The target is a carrier domain-containing protein from Streptomycetaceae.

Target sequence: MPVTAYPGLVAFIADKAEIPIEEVDPERTLEDLSLDSLTLIEIALYIQRAYGIEVPEGDLVLGQKLSEWAAYLDERSGR

Starting nanobody binder, numbered sequentially along the chain: DVQLVESGGGLVQPGGSLRLSCAASESIFSGRQMAWYRQGPGEQRELVAVISNKGSALYADSVKGRFTISRDNAKNMVYLLMSNLRPEDTAVYYCNRVDSEPWGQGTQVTVSS

Predicted structure:
Amino acid sequence: MPVTAYPGLVAFIADKAEIPIEEVDPERTLEDLSLDSLTLIEIALYIQRAYGIEVPEGDLVLGQKLSEWAAYLDERSGR
Amino acid sequence: DVQLVESGGGLVQPGGSLRLSCAASESIFSGRQMAWYRQGPGEQRELVAVISNKGSALYADSVKGRFTISRDNAKNMVYLLMSNLRPEDTAVYYCNRVDSEPWGQGTQVTVSS
């Protein structure tokens, strides 16, 4: 549930959005942060590198809240 | 060219404390969030803590409440204060920007009775 369980993901998103980590609010979306589908691909690749979790095309989209991204990872990590 | 130098590691007993330091070149450090990672034997390098250029920090759950990341922007330094150390904290510790290369040599922390 909490996005802060994935500090690497939060930091990566903050870097791409050019905002401080404290502004990466779980209720916001990538779209709210003005990130685009190229960045979505970069985040999916980051997730594979950092957590070993494959993110098939279409499983995560720009309009989902960051808390939903965290929930996705929780389900795929066997939690 | 050496751009990241970690130091302060050593052998410590369980429950002990250590303070790690990272000297970074201005080109790596200035205006950027900085992080500590660690890599245990046979394991992948994992993020331990990250700090924004303004000082806000996030921590991996395994170290939350025990470790404190800080930075000195005037000196291009990042620190990791480790308290209440456990054997599972044994690793080589690295500092860097998030998900970036190259890496420094790291500093070994060994927690053993």

None of these binders has been made or tested, so every structure and outcome is a prediction.

## Step 1: positions 58 and 99

What does L58I+D99S do to the starting design?

Prediction: The pair is inferior by the score, and the start remains the incumbent. In the incumbent, CDR2 residue L58 rests against target P7, V10 and I21, while D99 in CDR3 touches target Y46 and forms a salt bridge with R49. The variant cannot be placed reliably, and neither change can be singled out.

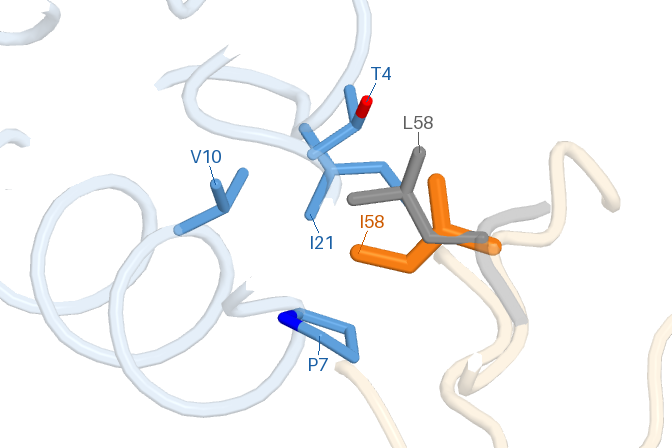
L58I near target T4, P7, V10 and I21, with the old side chain gray, the new one orange and target residues blue. Throughout, dashed lines are the polar contacts of just the one model drawn; some don't hold up in repeat predictions, and the text doesn't count them.

## Step 2: position 54

How does K54N in CDR2 fare?

Prediction: It comes out about level and is not kept. Binder K54 has no lasting contact, and asparagine only grazes target P20 and E22. Binder S52 gains a hydrogen bond to the target's I21 backbone, without evident benefit.

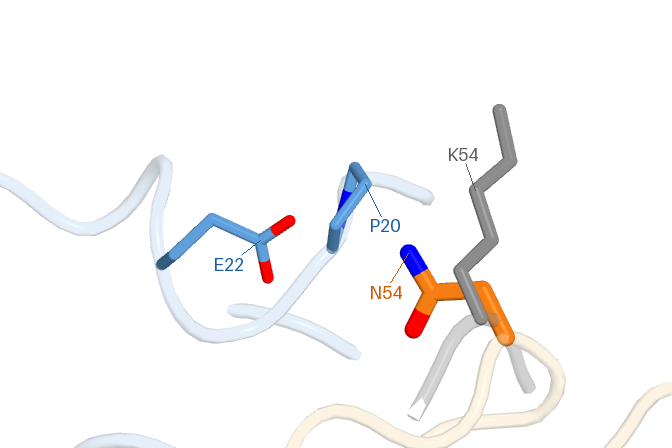
K54N beside target P20 and E22.

## Step 3: positions 56 and 58

What happens with S56R+L58F in CDR2?

Prediction: Predicted binding is weaker, and the incumbent stays. Larger side chains replace binder S56, which hydrogen-bonds to target E22, and L58, which covers a hydrophobic patch. Crowding is possible, but the variant's placement is too uncertain to tell.

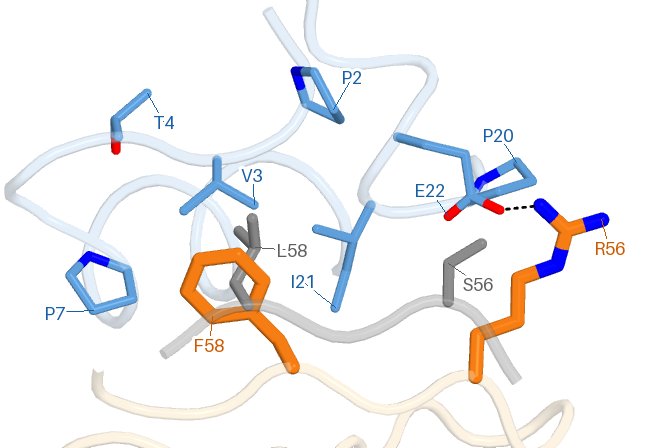
S56R+L58F with nearby target residues, including P7, I21 and E22.

## Step 4: position 57

What is the effect of A57D in CDR2?

Prediction: The score is essentially unmoved, so alanine stays. Both side chains merely skim target I21, suggesting a position peripheral enough to tolerate a charge.

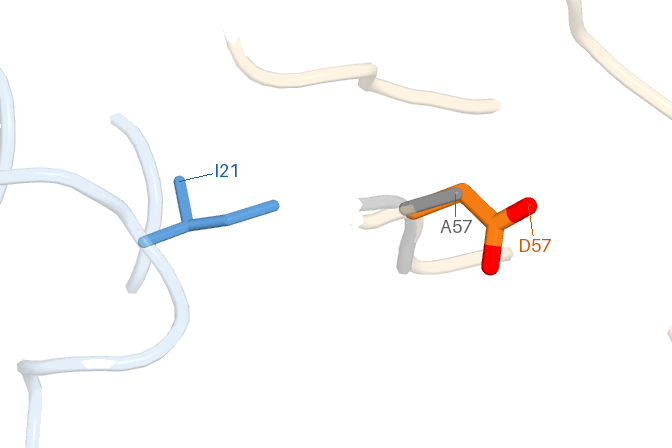
A57D beside target I21.

## Step 5: positions 33 and 98

How does Q33N+V98M compare?

Prediction: It comes out far ahead in the prediction and becomes the incumbent. In CDR1, Q33 touched target A11 and hydrogen-bonded to its backbone. The shorter N33 instead bonds to the backbone of target I19 and I21 and nestles against P20 and I21, a fit that suits an amide beside an exposed loop. In CDR3, M98 keeps valine's contact with target A11 but trades F12 for D15.

Nearby, binder R97 gains a salt bridge with target D15. Binder S52 shifts from target I21 to P20 and hydrogen-bonds to E22, as S56 no longer does, and binder D99 leaves target Y46. The two changes share the credit.

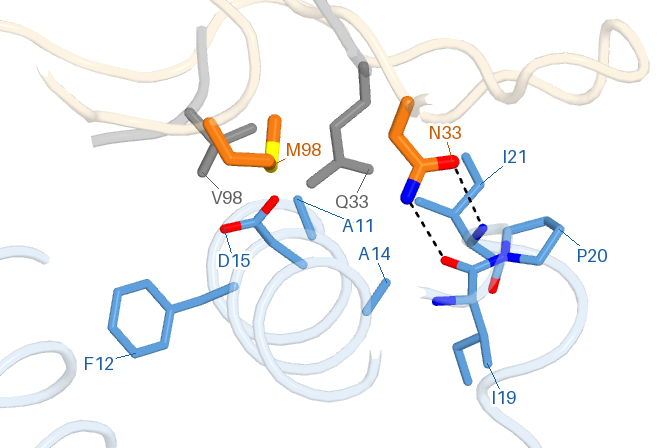
Q33N+V98M among target residues including A11, F12, D15, I19, P20 and I21.

## Step 6: position 99

What does D99M in CDR3 bring?

Prediction: The change is predicted to stabilize the complex and is carried forward. The salt bridge to target R49 gives way to methionine lying against Y46. A nonpolar side chain on an aromatic ring may be worth more than an exposed ion pair. Binder Q44 now touches target R49 and binder R97 settles against D15, while binder M98 loses target A11.

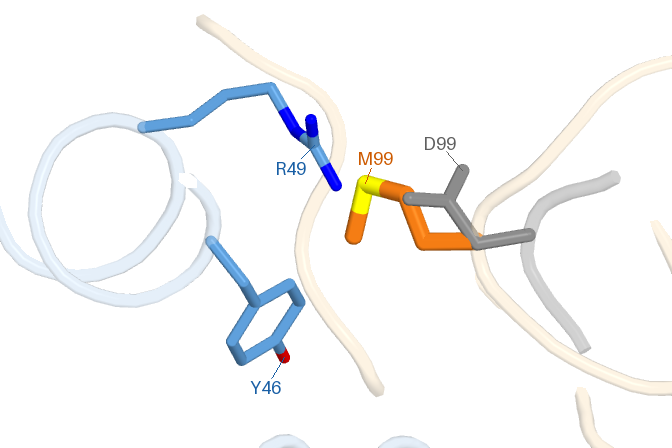
D99M with target Y46 and R49.

## Step 7: position 59

Where does Y59P in CDR2 leave the design?

Prediction: Far behind the incumbent, which is retained. Binder Y59 only brushes target P7, yet the variant has no dependable binding arrangement. Proline may distort the strand that carries the neighboring L58.

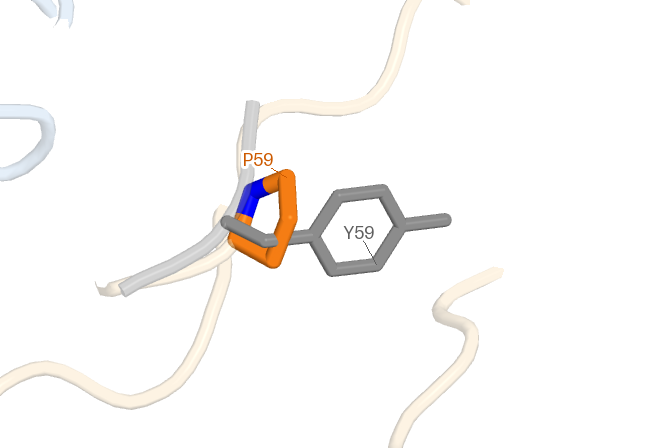
Y59P, with no target residue close enough to be drawn.

## Step 8: position 32

What follows from R32G in CDR1?

Prediction: Predicted binding is much weaker, so arginine stays. Glycine gives up the salt bridge to target D15 and makes no persistent contact. Binder R97 also loses D15 and binder Q44 loses target R49, although M98 regains target A11. R32 appears to anchor a wider network around this acidic residue.

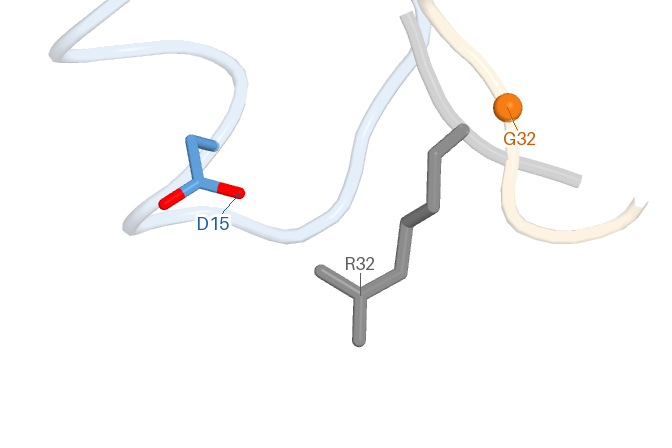
R32G near target D15.

## Step 9: positions 52 and 56

How does S52L+S56W in CDR2 perform?

Prediction: It is far inferior by the score and is dropped. Binder S52 touches target P20 and hydrogen-bonds to E22, and S56 also lies against E22. The bulky replacements yield no trustworthy placement. Leucine cannot supply the hydrogen bond, but the two changes are not separated here.

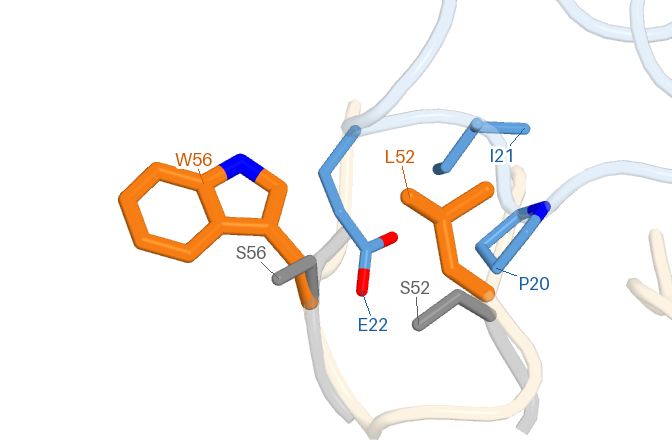
S52L+S56W laid onto the earlier design's pose, with target P20, I21 and E22.

## Step 10: position 98

What comes of M98T in CDR3?

Prediction: Predicted binding is stronger, making this the new incumbent. Methionine reached target D15 and K16, whereas threonine touches only D15, and binder Q44 loses target R49. The contacts do not explain the gain, though a small polar side chain may suit these charged surroundings.

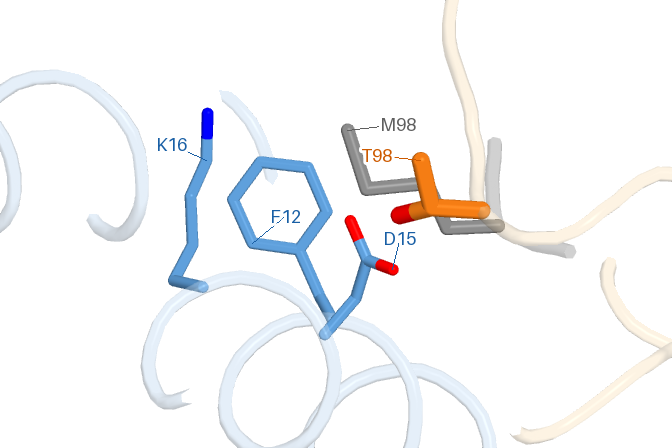
M98T with target F12, D15 and K16.

## Step 11: positions 53 and 97

What does N53Q+R97S do?

Prediction: The pair comes out behind and is set aside. In CDR2, N53 only grazed target P20, and glutamine holds no contact. In CDR3, serine scarcely reaches target D15, where R97 formed a salt bridge. Binder R32 loses its bonds to D15 too.

Binder S52 moves from target P20 to I21, and binder L47 and M99 pick up target A11. Losing the grip on D15 is the likelier cause, though neither change is tried alone.

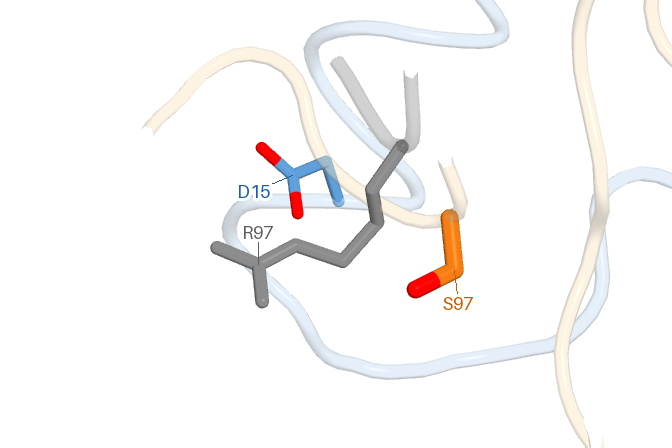
R97S near target D15.

## Step 12: position 56

How does S56A in CDR2 measure up?

Prediction: It roughly ties with the incumbent, which stays. Alanine sits against target E22 as serine does, so the hydroxyl seems dispensable.

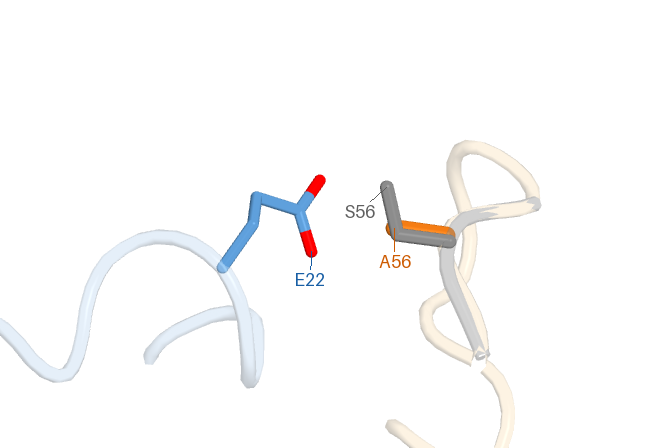
S56A beside target E22.

## Step 13: position 33

What is the result of N33D in CDR1?

Prediction: The change is predicted to destabilize the complex severely and is discarded. Binder N33 hydrogen-bonds to the backbone of target I19 and I21, and the variant has no reliable placement. Aspartate is similar in shape but lacks the amide donor and brings negative charge to an acidic surface. Either could account for the loss.

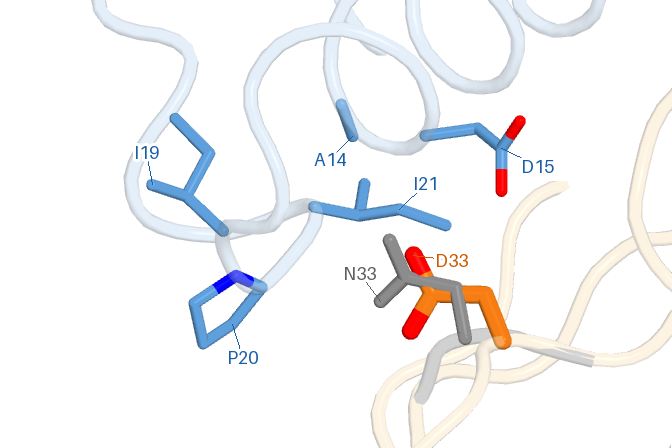
N33D with target A14, D15, I19, P20 and I21.

## Step 14: position 56

What happens with S56Y in CDR2?

Prediction: Predicted binding is about the same, and serine is retained. Tyrosine touches target I21 as well as E22, while binder S52 loses target P20. The position evidently has room for a ring but gains nothing overall.

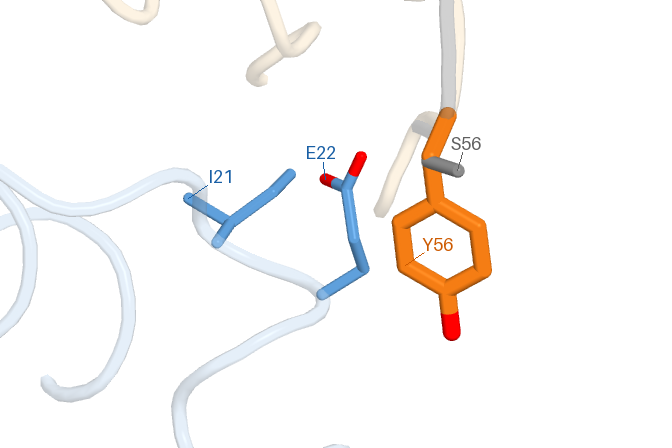
S56Y beside target I21 and E22.

## Step 15: position 52

How does S52T in CDR2 fare?

Prediction: It falls far behind in the prediction, leaving the incumbent in place. Threonine retains the hydroxyl that serine offers target E22, yet the variant cannot be positioned with confidence. Its extra methyl may not fit beside target P20, in keeping with the result for the pair containing S52L.

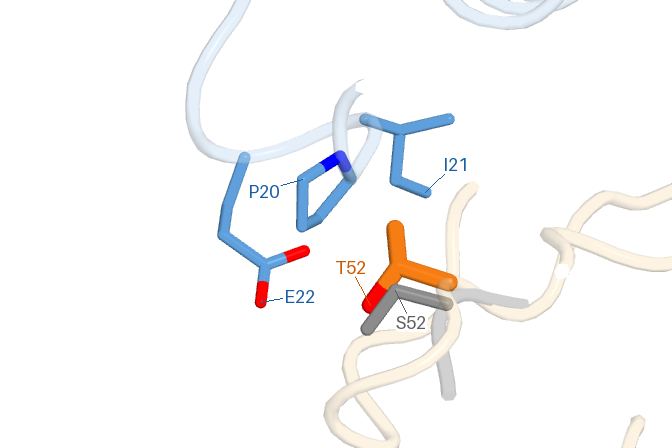
S52T laid onto the earlier design's pose, with target P20, I21 and E22.

## Step 16: position 51

What does I51M in CDR2 do?

Prediction: The variant is markedly inferior by the score and is not adopted. Both side chains only skim target I21, and binder R32 loses its hydrogen bond to the target's D15 backbone. Direct contacts explain little; isoleucine may support the binder's loops from within.

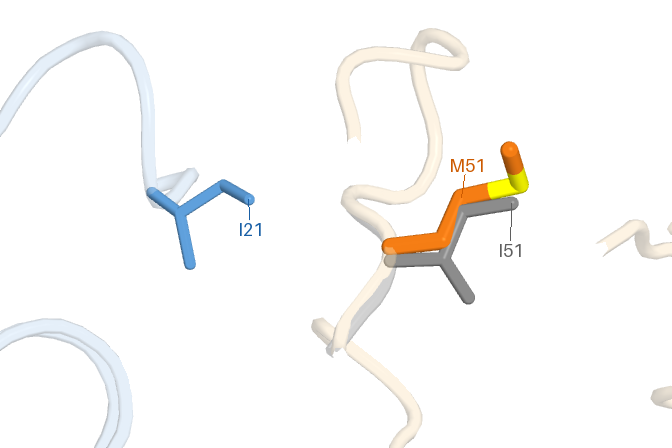
I51M near target I21.

## What the target wants

The best design is the incumbent from step 10, carrying Q33N+V98T+D99M relative to the start. It comes out far ahead of the start, with a confidently predicted interface.

Final sequence: DVQLVESGGGLVQPGGSLRLSCAASESIFSGRNMAWYRQGPGEQRELVAVISNKGSALYADSVKGRFTISRDNAKNMVYLLMSNLRPEDTAVYYCNRTMSEPWGQGTQVTVSS

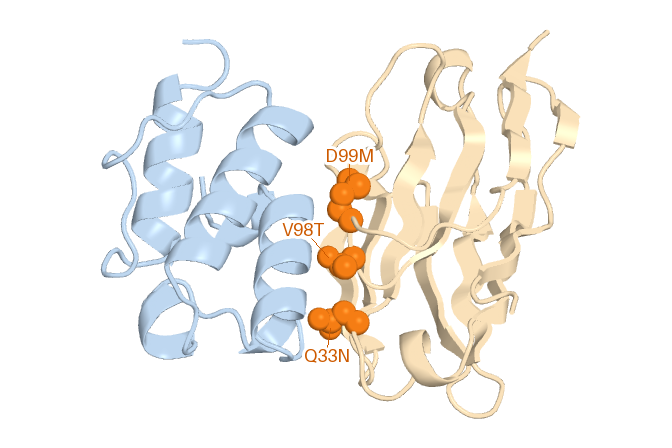
The final complex, with the target pale blue, the binder pale orange and side chains that differ from the start as orange spheres.

The predictions favor arginines at binder positions 32 and 97 around target D15, with threonine preferred to methionine at 98. Along the target's I19 to E22 stretch, they favor a neutral amide at binder 33 to bond with the backbone and a small serine at 52 to reach E22. Nonpolar binder residues L47, V50 and L58 cover the patch around target P7, V10, A11 and I21, though none is varied alone. At binder 99, methionine against target Y46 is preferred to aspartate paired with R49.

Binder positions 54, 56 and 57 tolerate the single changes tried. The predictions argue against removing the arginines, placing an acid at 33 or enlarging 52. They also disfavor methionine at 51 and proline at 59, even though those positions hardly meet the target.